The surface at issue here made two demands at once. Its strands offered exposed backbone and greasy side chains, isoleucine, tryptophan and tyrosine among them, while glutamate, arginine and glutamine sat close by, and a stretch rich in serine, glycine and proline ran along one side. A binder had to cover the greasy parts without leaving the polar groups unpaired. The target was ApaG from Kordiimonas, a bacterial protein associated with Co2+/Mg2+ efflux, and the sequence used may have been a single domain of it. The binder was a nanobody, a single antibody domain that makes contact mainly through three variable loops, CDR1, CDR2 and CDR3.

Every structure described here was computed, and every rise or fall in binding is a structure prediction model's own rating of that variant's interface; nothing was measured.

Target sequence: MINHEETLMDGVLTFSDVTDGIRVSVQSYFLEGQSTPENGQFIWAYRIQIDNESTQTVRLLRRHWIITEGDGRVKEVTGDGVIGEQPHIEPGGRYIYTSGSPLGQPSGFMKGSYIMEDMNGQEFSVKIPTFSLDSPYSSRRIN

Starting nanobody sequence: EVQLVESGGGVVQPGGSLRLSCVASRITFGLIPVAWYRQTPGNQRDWLATIFLDIATYYADSVKGRFTVSRDNAKNTVYLQMNSLRPEDTALYYCRDLNRGYWGQGTLVTVSS

Folding the sequences together gives this model.
Amino acid sequence: MINHEETLMDGVLTFSDVTDGIRVSVQSYFLEGQSTPENGQFIWAYRIQIDNESTQTVRLLRRHWIITEGDGRVKEVTGDGVIGEQPHIEPGGRYIYTSGSPLGQPSGFMKGSYIMEDMNGQEFSVKIPTFSLDSPYSSRRIN
Amino acid sequence: EVQLVESGGGVVQPGGSLRLSCVASRITFGLIPVAWYRQTPGNQRDWLATIFLDIATYYADSVKGRFTVSRDNAKNTVYLQMNSLRPEDTALYYCRDLNRGYWGQGTLVTVSS
């Protein structure tokens, strides 16, 4: 049995970028039922689809996230793999996963990179597109 | 400090079941992905399963259909239900906070007749 297979949803805002034939596409959703805005907790899921449009099998080794909250605070997350796994993605193959990010603000954005390994053991960086984290609790003050 | 504590290991016959628990201090599991791993002596830790909220679960092929990961946020606890256990499931089992990289100390599962 393969790991949980998903697809990106049609008609949903999608952020995408391509690096060296590796396409990264991201959709995010505000998780109202898991958020407690009165306590400053705002949670999003993000679903990421990685398409290997190159001619080599690649392995996702590590991730690096840069997370900016609506008040300008920045935090970084680094780690091995995604969701505990370092998947191999064959030419023409696809890998999809869902994870999440809590913020202390009702809005923000994320960007980052994956470090991939090619068939020769050479590491290379793949860009994760900047995507927004929006919620119904966002407010803008105009003076 | 953050600590992860696994429990529920023990000795069980082949075909049996066990439920492991992972309890965290000073962090809330409801906001982060949590994974289970296992390790036999002389080998690296093998990933088994990951849970993120009630949204996503992922399983290694070797345990799919036999193991189920779940959570109870009120108890700040993640569980691994292991069914149809086999002798090759004998290992030290760990949970891991995937955002911060914390590990528990492990709980031993032995499957033997």
């Amino acid at each position: 049995m393969i790991n949980h297979e998903e697809t990106l949803m049609d008609g949903v805002l999608t952020f995408s970028d391509v690096t060296d034939g590796i396409r990264v596409s991201v959709q995010s959703y505000f998780l109202e039922g898991q958020s407690t805005p009165e306590n400053g907790q705002f949670i999003w899921a993000y679903r990421i689809q990685i398409d290997n449009e190159s001619t080599q099998t690649v392995r996702l080794l590590r991730r690096h996230w840069i997370i900016t909250e609506g008040d300008g605070r920045v935090k970084e997350v680094t780690g091995d793999g995604v969701i505990g796994e370092q998947p191999h993605i064959e030419p023409g193959g696809r890998y999809i996963y869902t994870s999440g990010s809590p913020l202390g603000q009702p809005s923000g954005f994320m960007k980052g990179s994956y470090i991939m390994e090619d068939m020769n053991g050479q590491e290379f960086s793949v860009k994760i597109p900047t995507f927004s984290l929006d919620s119904p609790y966002s407010s803008r003050r105009i003076n | 400090e953050v600590q992860l504590v696994e429990s529920g290991g023990g000795v069980v016959q082949p075909g049996g079941s066990l439920r492991l628990s992972c309890v965290a201090s000073r962090i809330t599991f409801g906001l982060i992905p949590v994974a289970w791993y296992r390790q036999t002596p002389g080998n690296q830790r093998d990933w088994l399963a990951t849970i993120f909220l009630d949204i996503a679960t992922y399983y290694a092929d070797s345990v799919k259909g036999r193991f189920t990961v779940s959570r109870d946020n009120a108890k700040n606890t993640v569980y691994l239900q292991m069914n149809s256990l086999r002798p090759e499931d004998t290992a030290l089992y760990y949970c891991r906070d995937l955002n911060r990289g914390y590990w528990g100390q492990g709980t031993l599962v032995t499957v033997s007749s």

Numbering ran sequentially along each chain as shown, not by an antibody scheme. In the starting model, CDR2 supplied much of the nanobody's contact. Its Phe52 lay against target Ala45, Ser99 and Gly100, and its Thr50 hydrogen-bonded to the backbone of target Ile83. Framework residues Tyr37 and Trp47 met the target around Gly84 and Glu85, and the backbone of Leu98 in CDR3 hydrogen-bonded to target Arg63. This design was the first incumbent.

The first variant carried Tyr58Phe, in CDR2. Tyr58 packed against target His4, Ile83 and Tyr97, and its side chain hydrogen-bonded to the backbone of target Thr98. The variant ranked lower than the incumbent, which stayed in place. The model gave no dependable position for Phe58. Phenylalanine keeps the ring but lacks the hydroxyl, so loss of the hydrogen bond to Thr98 probably mattered.

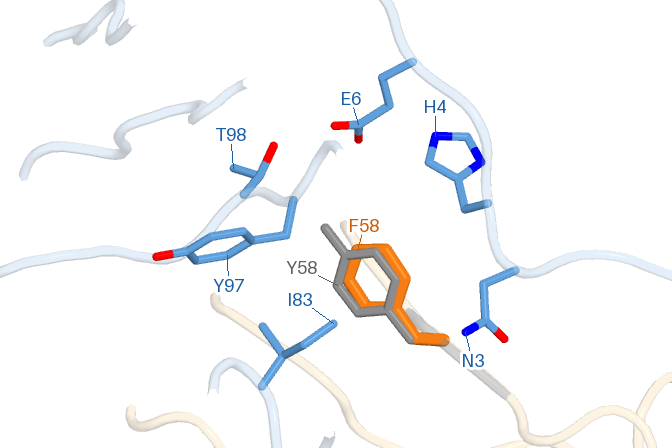
Close-up of Tyr58Phe, laid onto the earlier design's pose, with the old side chain in gray, the new one in orange and target residues in blue, including His4, Ile83, Tyr97 and Thr98. These views use one predicted model apiece and draw its polar contacts as dashes; the text follows the consensus of the predictions, so the two can differ.

Next came Leu53Gly, also in CDR2, where Leu53 rested against target Gln34. The modelled interaction got weaker, and the incumbent was kept. No reliable contact could be read for Gly53. Glycine has no side chain to cover Gln34, which likely accounts for at least part of the drop.

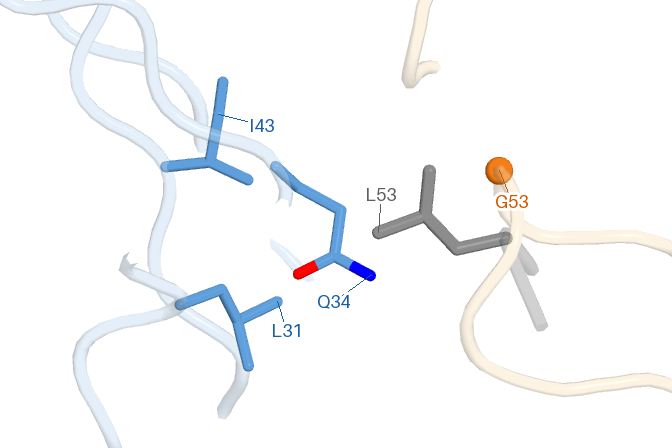
Close-up of Leu53Gly, with target residues Leu31, Gln34 and Ile43.

The following variant changed CDR1 through Ile32Leu. Ile32 had made no steady contact with the target. Predicted affinity increased, and Leu32 was carried forward in a new incumbent. The leucine packed against target Gly100 and Pro102, and nearby Phe52 added a contact with target Thr98, although the nanobody's Asp54 lost its hydrogen bond to target Gln34. Isoleucine and leucine are equally greasy and equal in size, so the inference is that leucine's different branching let it reach a surface that isoleucine had missed.

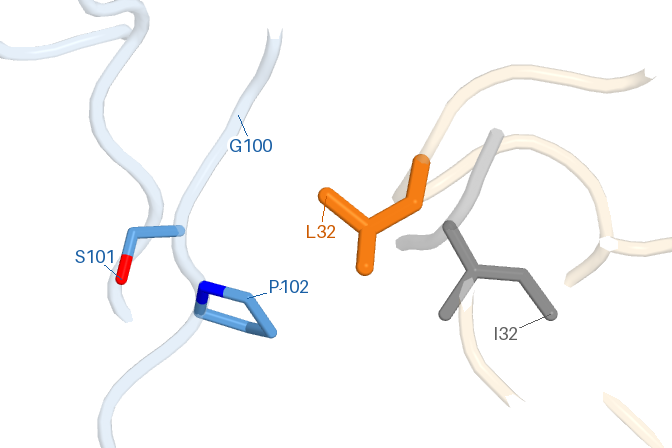
Close-up of Ile32Leu, with target residues Gly100, Ser101 and Pro102.

Ile55Arg returned to CDR2, replacing a greasy residue that packed against target Leu31. The variant scored far below the incumbent and was dropped. Arg55 had no trustworthy placement in the model. A plausible reason is that a positive charge was a poor exchange for a greasy side chain beside a leucine.

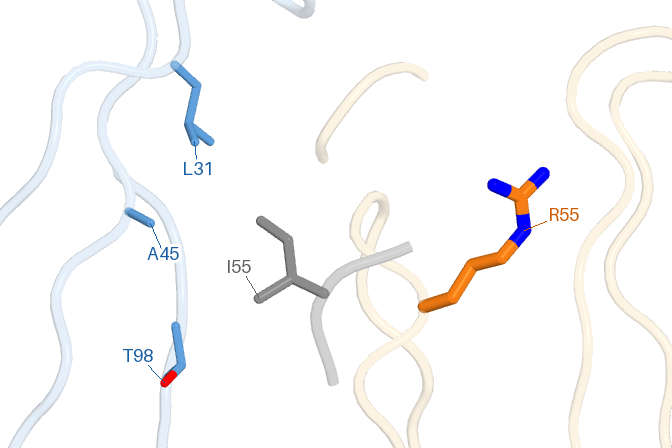
Close-up of Ile55Arg, laid onto the earlier design's pose, with target residues Leu31, Ala45 and Thr98.

In CDR3, Asn99Gln lengthened a polar side chain that had no steady target contact. The score was essentially level with the incumbent's, so the substitution was not adopted. Gln99 made only a marginal contact with target Pro102, while the nanobody's Tyr37 gained some packing on target Gly84. Swapping one uncharged amide for a slightly longer one changed little chemically, in keeping with the flat result.

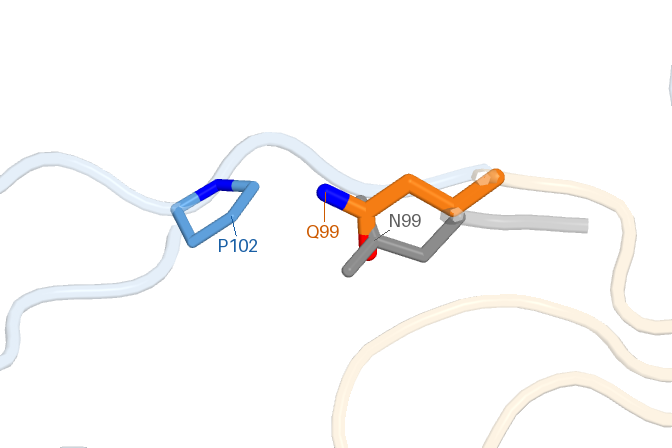
Close-up of Asn99Gln, with target residue Pro102.

Leu32Val then revisited the CDR1 position now held by leucine, which packed against target Gly100 and Pro102. The modelled interaction became much weaker, and Leu32 was retained. Val32 had no contacts that could be read with confidence. Valine is smaller than leucine and may have fallen short of this surface. Size could not be the whole story at this position, though, since isoleucine matches leucine in size and had also made no steady contact.

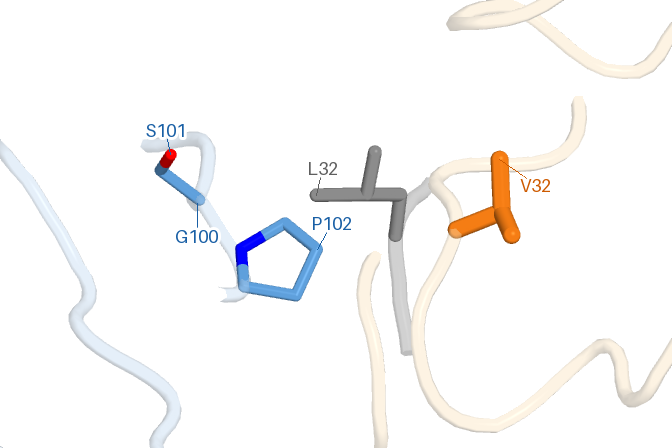
Close-up of Leu32Val, with target residues Gly100, Ser101 and Pro102.

Tyr58Ile put a greasy, non-aromatic side chain at the CDR2 tyrosine. In this incumbent Tyr58 packed against target His4, Glu6, Ile83 and Tyr97, and its side chain hydrogen-bonded to both Glu6 and the backbone of Thr98. Predicted affinity decreased sharply, leaving the incumbent unchanged. The placement of Ile58 was uncertain. Isoleucine has neither the ring nor the hydroxyl, so it could not have replaced the tyrosine's hydrogen bonds, and this probably contributed.

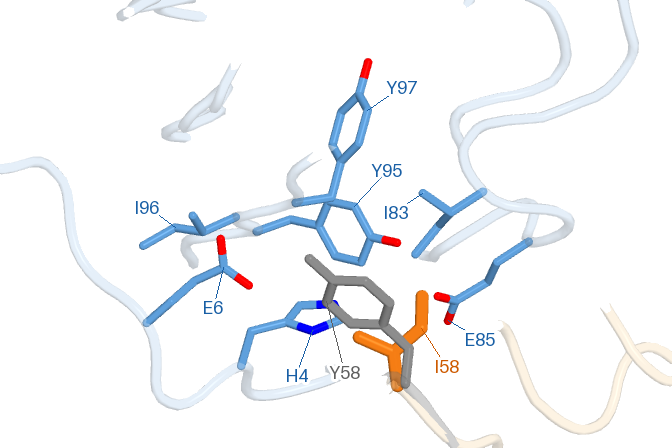
Close-up of Tyr58Ile, laid onto the earlier design's pose, with target residues including His4, Glu6, Ile83 and Tyr97.

Tyr58Gly removed that side chain altogether, and with it the means of making the same contacts with His4, Glu6, Ile83, Tyr97 and the Thr98 backbone. The variant ranked far lower, and Tyr58 stayed. The model showed no settled interaction for Gly58. With no side chain, glycine could supply neither the packing nor the hydrogen bonds, which is the likeliest explanation.

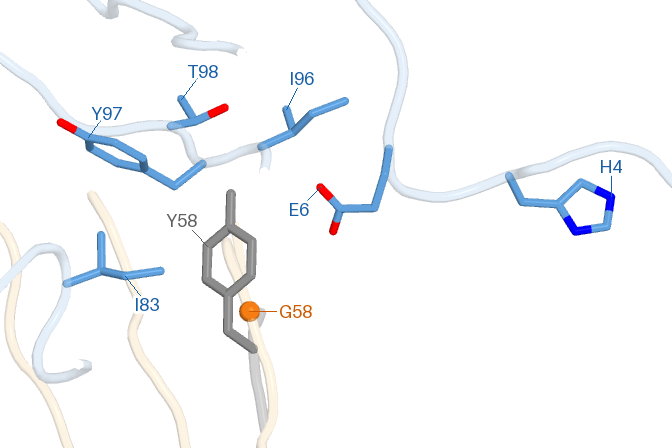
Close-up of Tyr58Gly, with target residues including His4, Glu6, Ile83, Tyr97 and Thr98.

Phe52Tyr, in the middle of CDR2, added a single hydroxyl to a ring that packed against target Ala45, Thr98, Ser99 and Gly100. The variant scored far below the incumbent, and Phe52 was kept. Tyr52 could not be placed with confidence. The added polar group may have been unwelcome where the plain ring had packed, but the size of the fall went beyond what the contacts could explain.

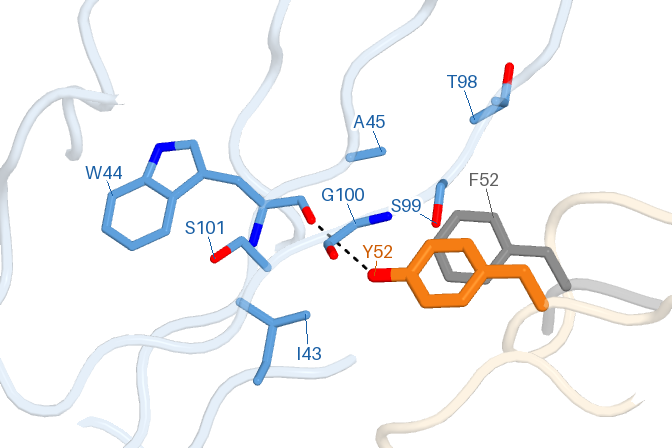
Close-up of Phe52Tyr, with target residues including Ala45, Thr98, Ser99 and Gly100.

Pro33Glu changed CDR1 next to Leu32, where Pro33 had packed against target Ser99. The modelled interaction got much stronger, and Glu33 joined Leu32 in the new incumbent. Glu33 hydrogen-bonded to Ser99 and also packed against target Ile83. Elsewhere, the nanobody's Asp54 regained its hydrogen bond to target Gln34, while its Leu31 lost contact with target Ile43. The likely benefit was a polar side chain able to pair with a serine, something proline's side chain cannot do.

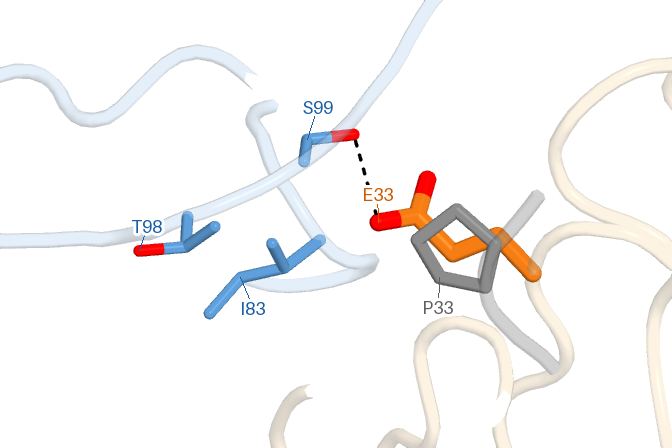
Close-up of Pro33Glu, with target residues Ile83, Thr98 and Ser99.

Tyr58Met placed a flexible, greasy side chain in CDR2 where Tyr58 packed against target Glu6, Ile83 and Tyr97 and hydrogen-bonded to Glu6 and to the Thr98 backbone. The variant ranked far below the incumbent, which remained in place. Met58 did pack, against target Ile83 and Tyr95, but formed neither hydrogen bond. The nanobody's Phe29 and Phe52 gained contacts with target Pro102 and Leu31 respectively, while Asp54 again lost its bond to Gln34. Greasy contact alone apparently did not make up for the missing polar pairing.

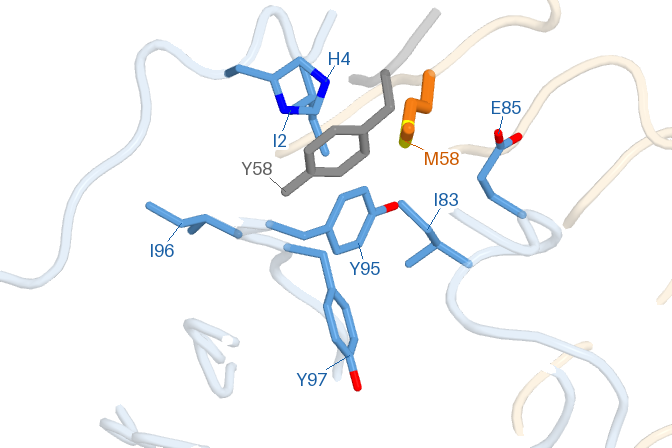
Close-up of Tyr58Met, with target residues including His4, Ile83, Tyr95 and Tyr97.

Leu53Pro replaced the CDR2 leucine that covered target Gln34. Predicted affinity dropped steeply, and Leu53 was kept. Pro53 had no dependable contact in the model. Proline is smaller than leucine and stiffens the chain, so either lost coverage or a disturbed loop could have been responsible.

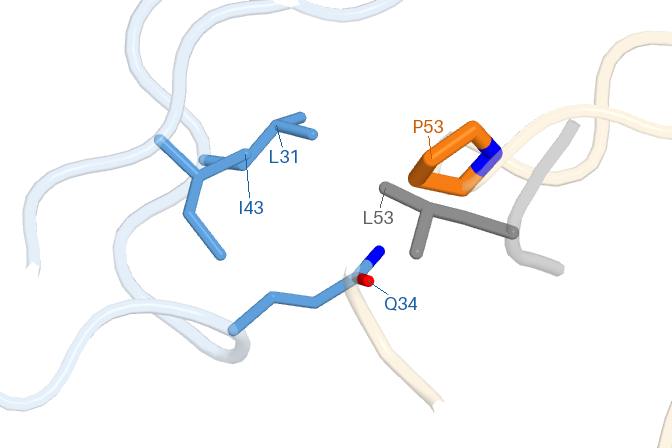
Close-up of Leu53Pro, with target residues Leu31, Gln34 and Ile43.

The next variant combined Gly30Pro/Leu98Thr, one substitution in CDR1 and one in CDR3. Gly30 had no steady target contact, whereas Leu98 packed against target Ile83 and Gly84. The pair scored above the incumbent, and both substitutions were carried forward. Pro30 made only a slight contact with target Gln41. Thr98 gave up the leucine's packing, though the nanobody backbone there hydrogen-bonded to target Arg63. Trp47 also lost a hydrogen bond to the backbone of Ile83. The visible contacts did not explain the gain, and because the two changes arrived together, neither could be credited separately.

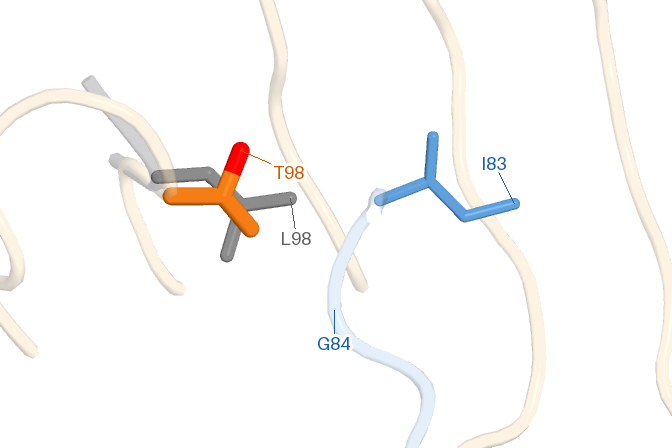
Close-up of Leu98Thr, from the Gly30Pro/Leu98Thr variant, with target residues Ile83 and Gly84.

Phe52Asp exchanged the CDR2 ring, still packed against target Ala45, Thr98, Ser99 and Gly100, for a short, negatively charged side chain. The modelled interaction weakened greatly, so Phe52 stayed. No firm contacts emerged for Asp52. Aspartate offers no ring to cover this patch and brings a charge to it, a probable double cost.

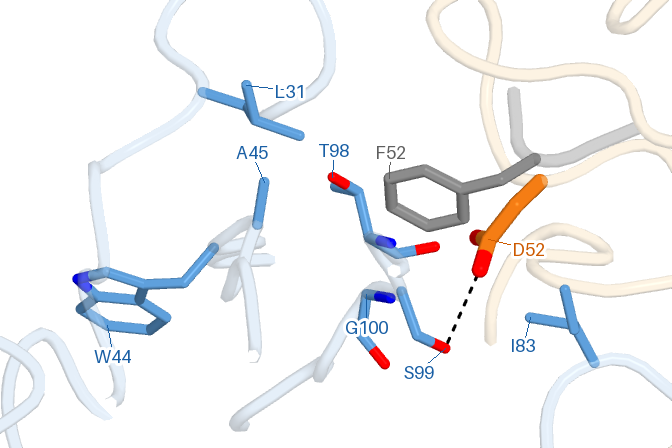
Close-up of Phe52Asp, with target residues including Ala45, Thr98, Ser99 and Gly100.

Tyr58Trp tested a larger ring at the CDR2 position that packed against target Ile83 and Tyr97 and hydrogen-bonded to Glu6 and the Thr98 backbone. The variant ranked below the incumbent and was not adopted. Trp58 packed against Ile83, Tyr97 and Thr98, but both hydrogen bonds were gone. As with phenylalanine, an aromatic ring without tyrosine's hydroxyl was seemingly not enough.

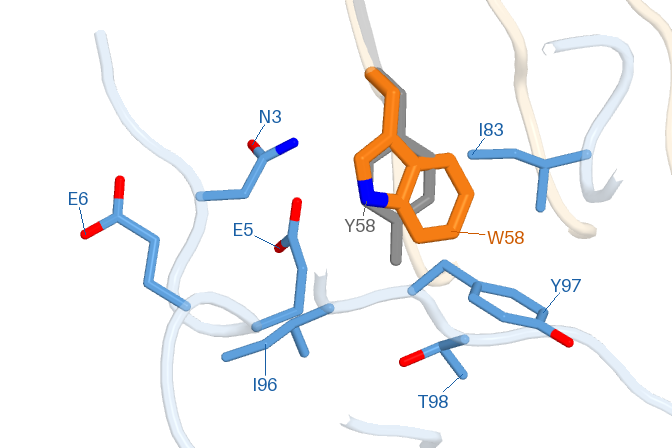
Close-up of Tyr58Trp, with target residues including Glu6, Ile83, Tyr97 and Thr98.

The best design overall was therefore the incumbent carrying Gly30Pro, Ile32Leu, Pro33Glu and Leu98Thr. It ranked far above the starting nanobody, and its interface was modelled with confidence.

Final nanobody sequence: EVQLVESGGGVVQPGGSLRLSCVASRITFPLLEVAWYRQTPGNQRDWLATIFLDIATYYADSVKGRFTVSRDNAKNTVYLQMNSLRPEDTALYYCRDTNRGYWGQGTLVTVSS

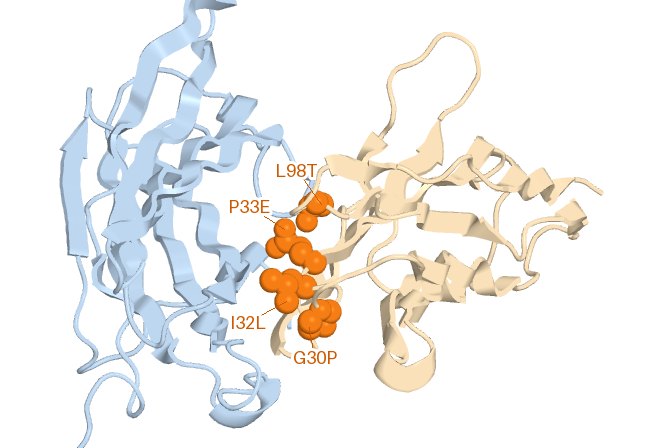
The whole final complex, with the target in pale blue, the nanobody in pale orange and the side chains that differ from the start as orange spheres.

Taken together, the predictions favored a binder that paired greasy coverage with well-placed polar groups. Nanobody position 58 called for tyrosine: phenylalanine, tryptophan, methionine, isoleucine and glycine all ranked lower, which points to a need for both the ring and the hydroxyl that served target Glu6 and the Thr98 backbone. Position 52 called for phenylalanine against Ala45, Thr98, Ser99 and Gly100, and even tyrosine was heavily penalized. Leucine suited position 53 over Gln34, where glycine and proline both lost ground. Leucine was also the best of the three residues seen at position 32, beside Pro102, with valine far behind it.

At position 33, glutamate was strongly favored over proline, probably for its bond to Ser99. Position 55 favored a greasy residue facing Leu31, and the one charged replacement seen there, arginine, did badly. Proline at 30 and threonine at 98 were supported only as a pair, while position 99 seemed tolerant in the single exchange modelled. For the next design, the predictions advise keeping Tyr58, Phe52 and Leu53, holding on to Leu32 and Glu33, and avoiding charge at positions 52 and 55. Whether any of these nanobodies binds ApaG remains unknown.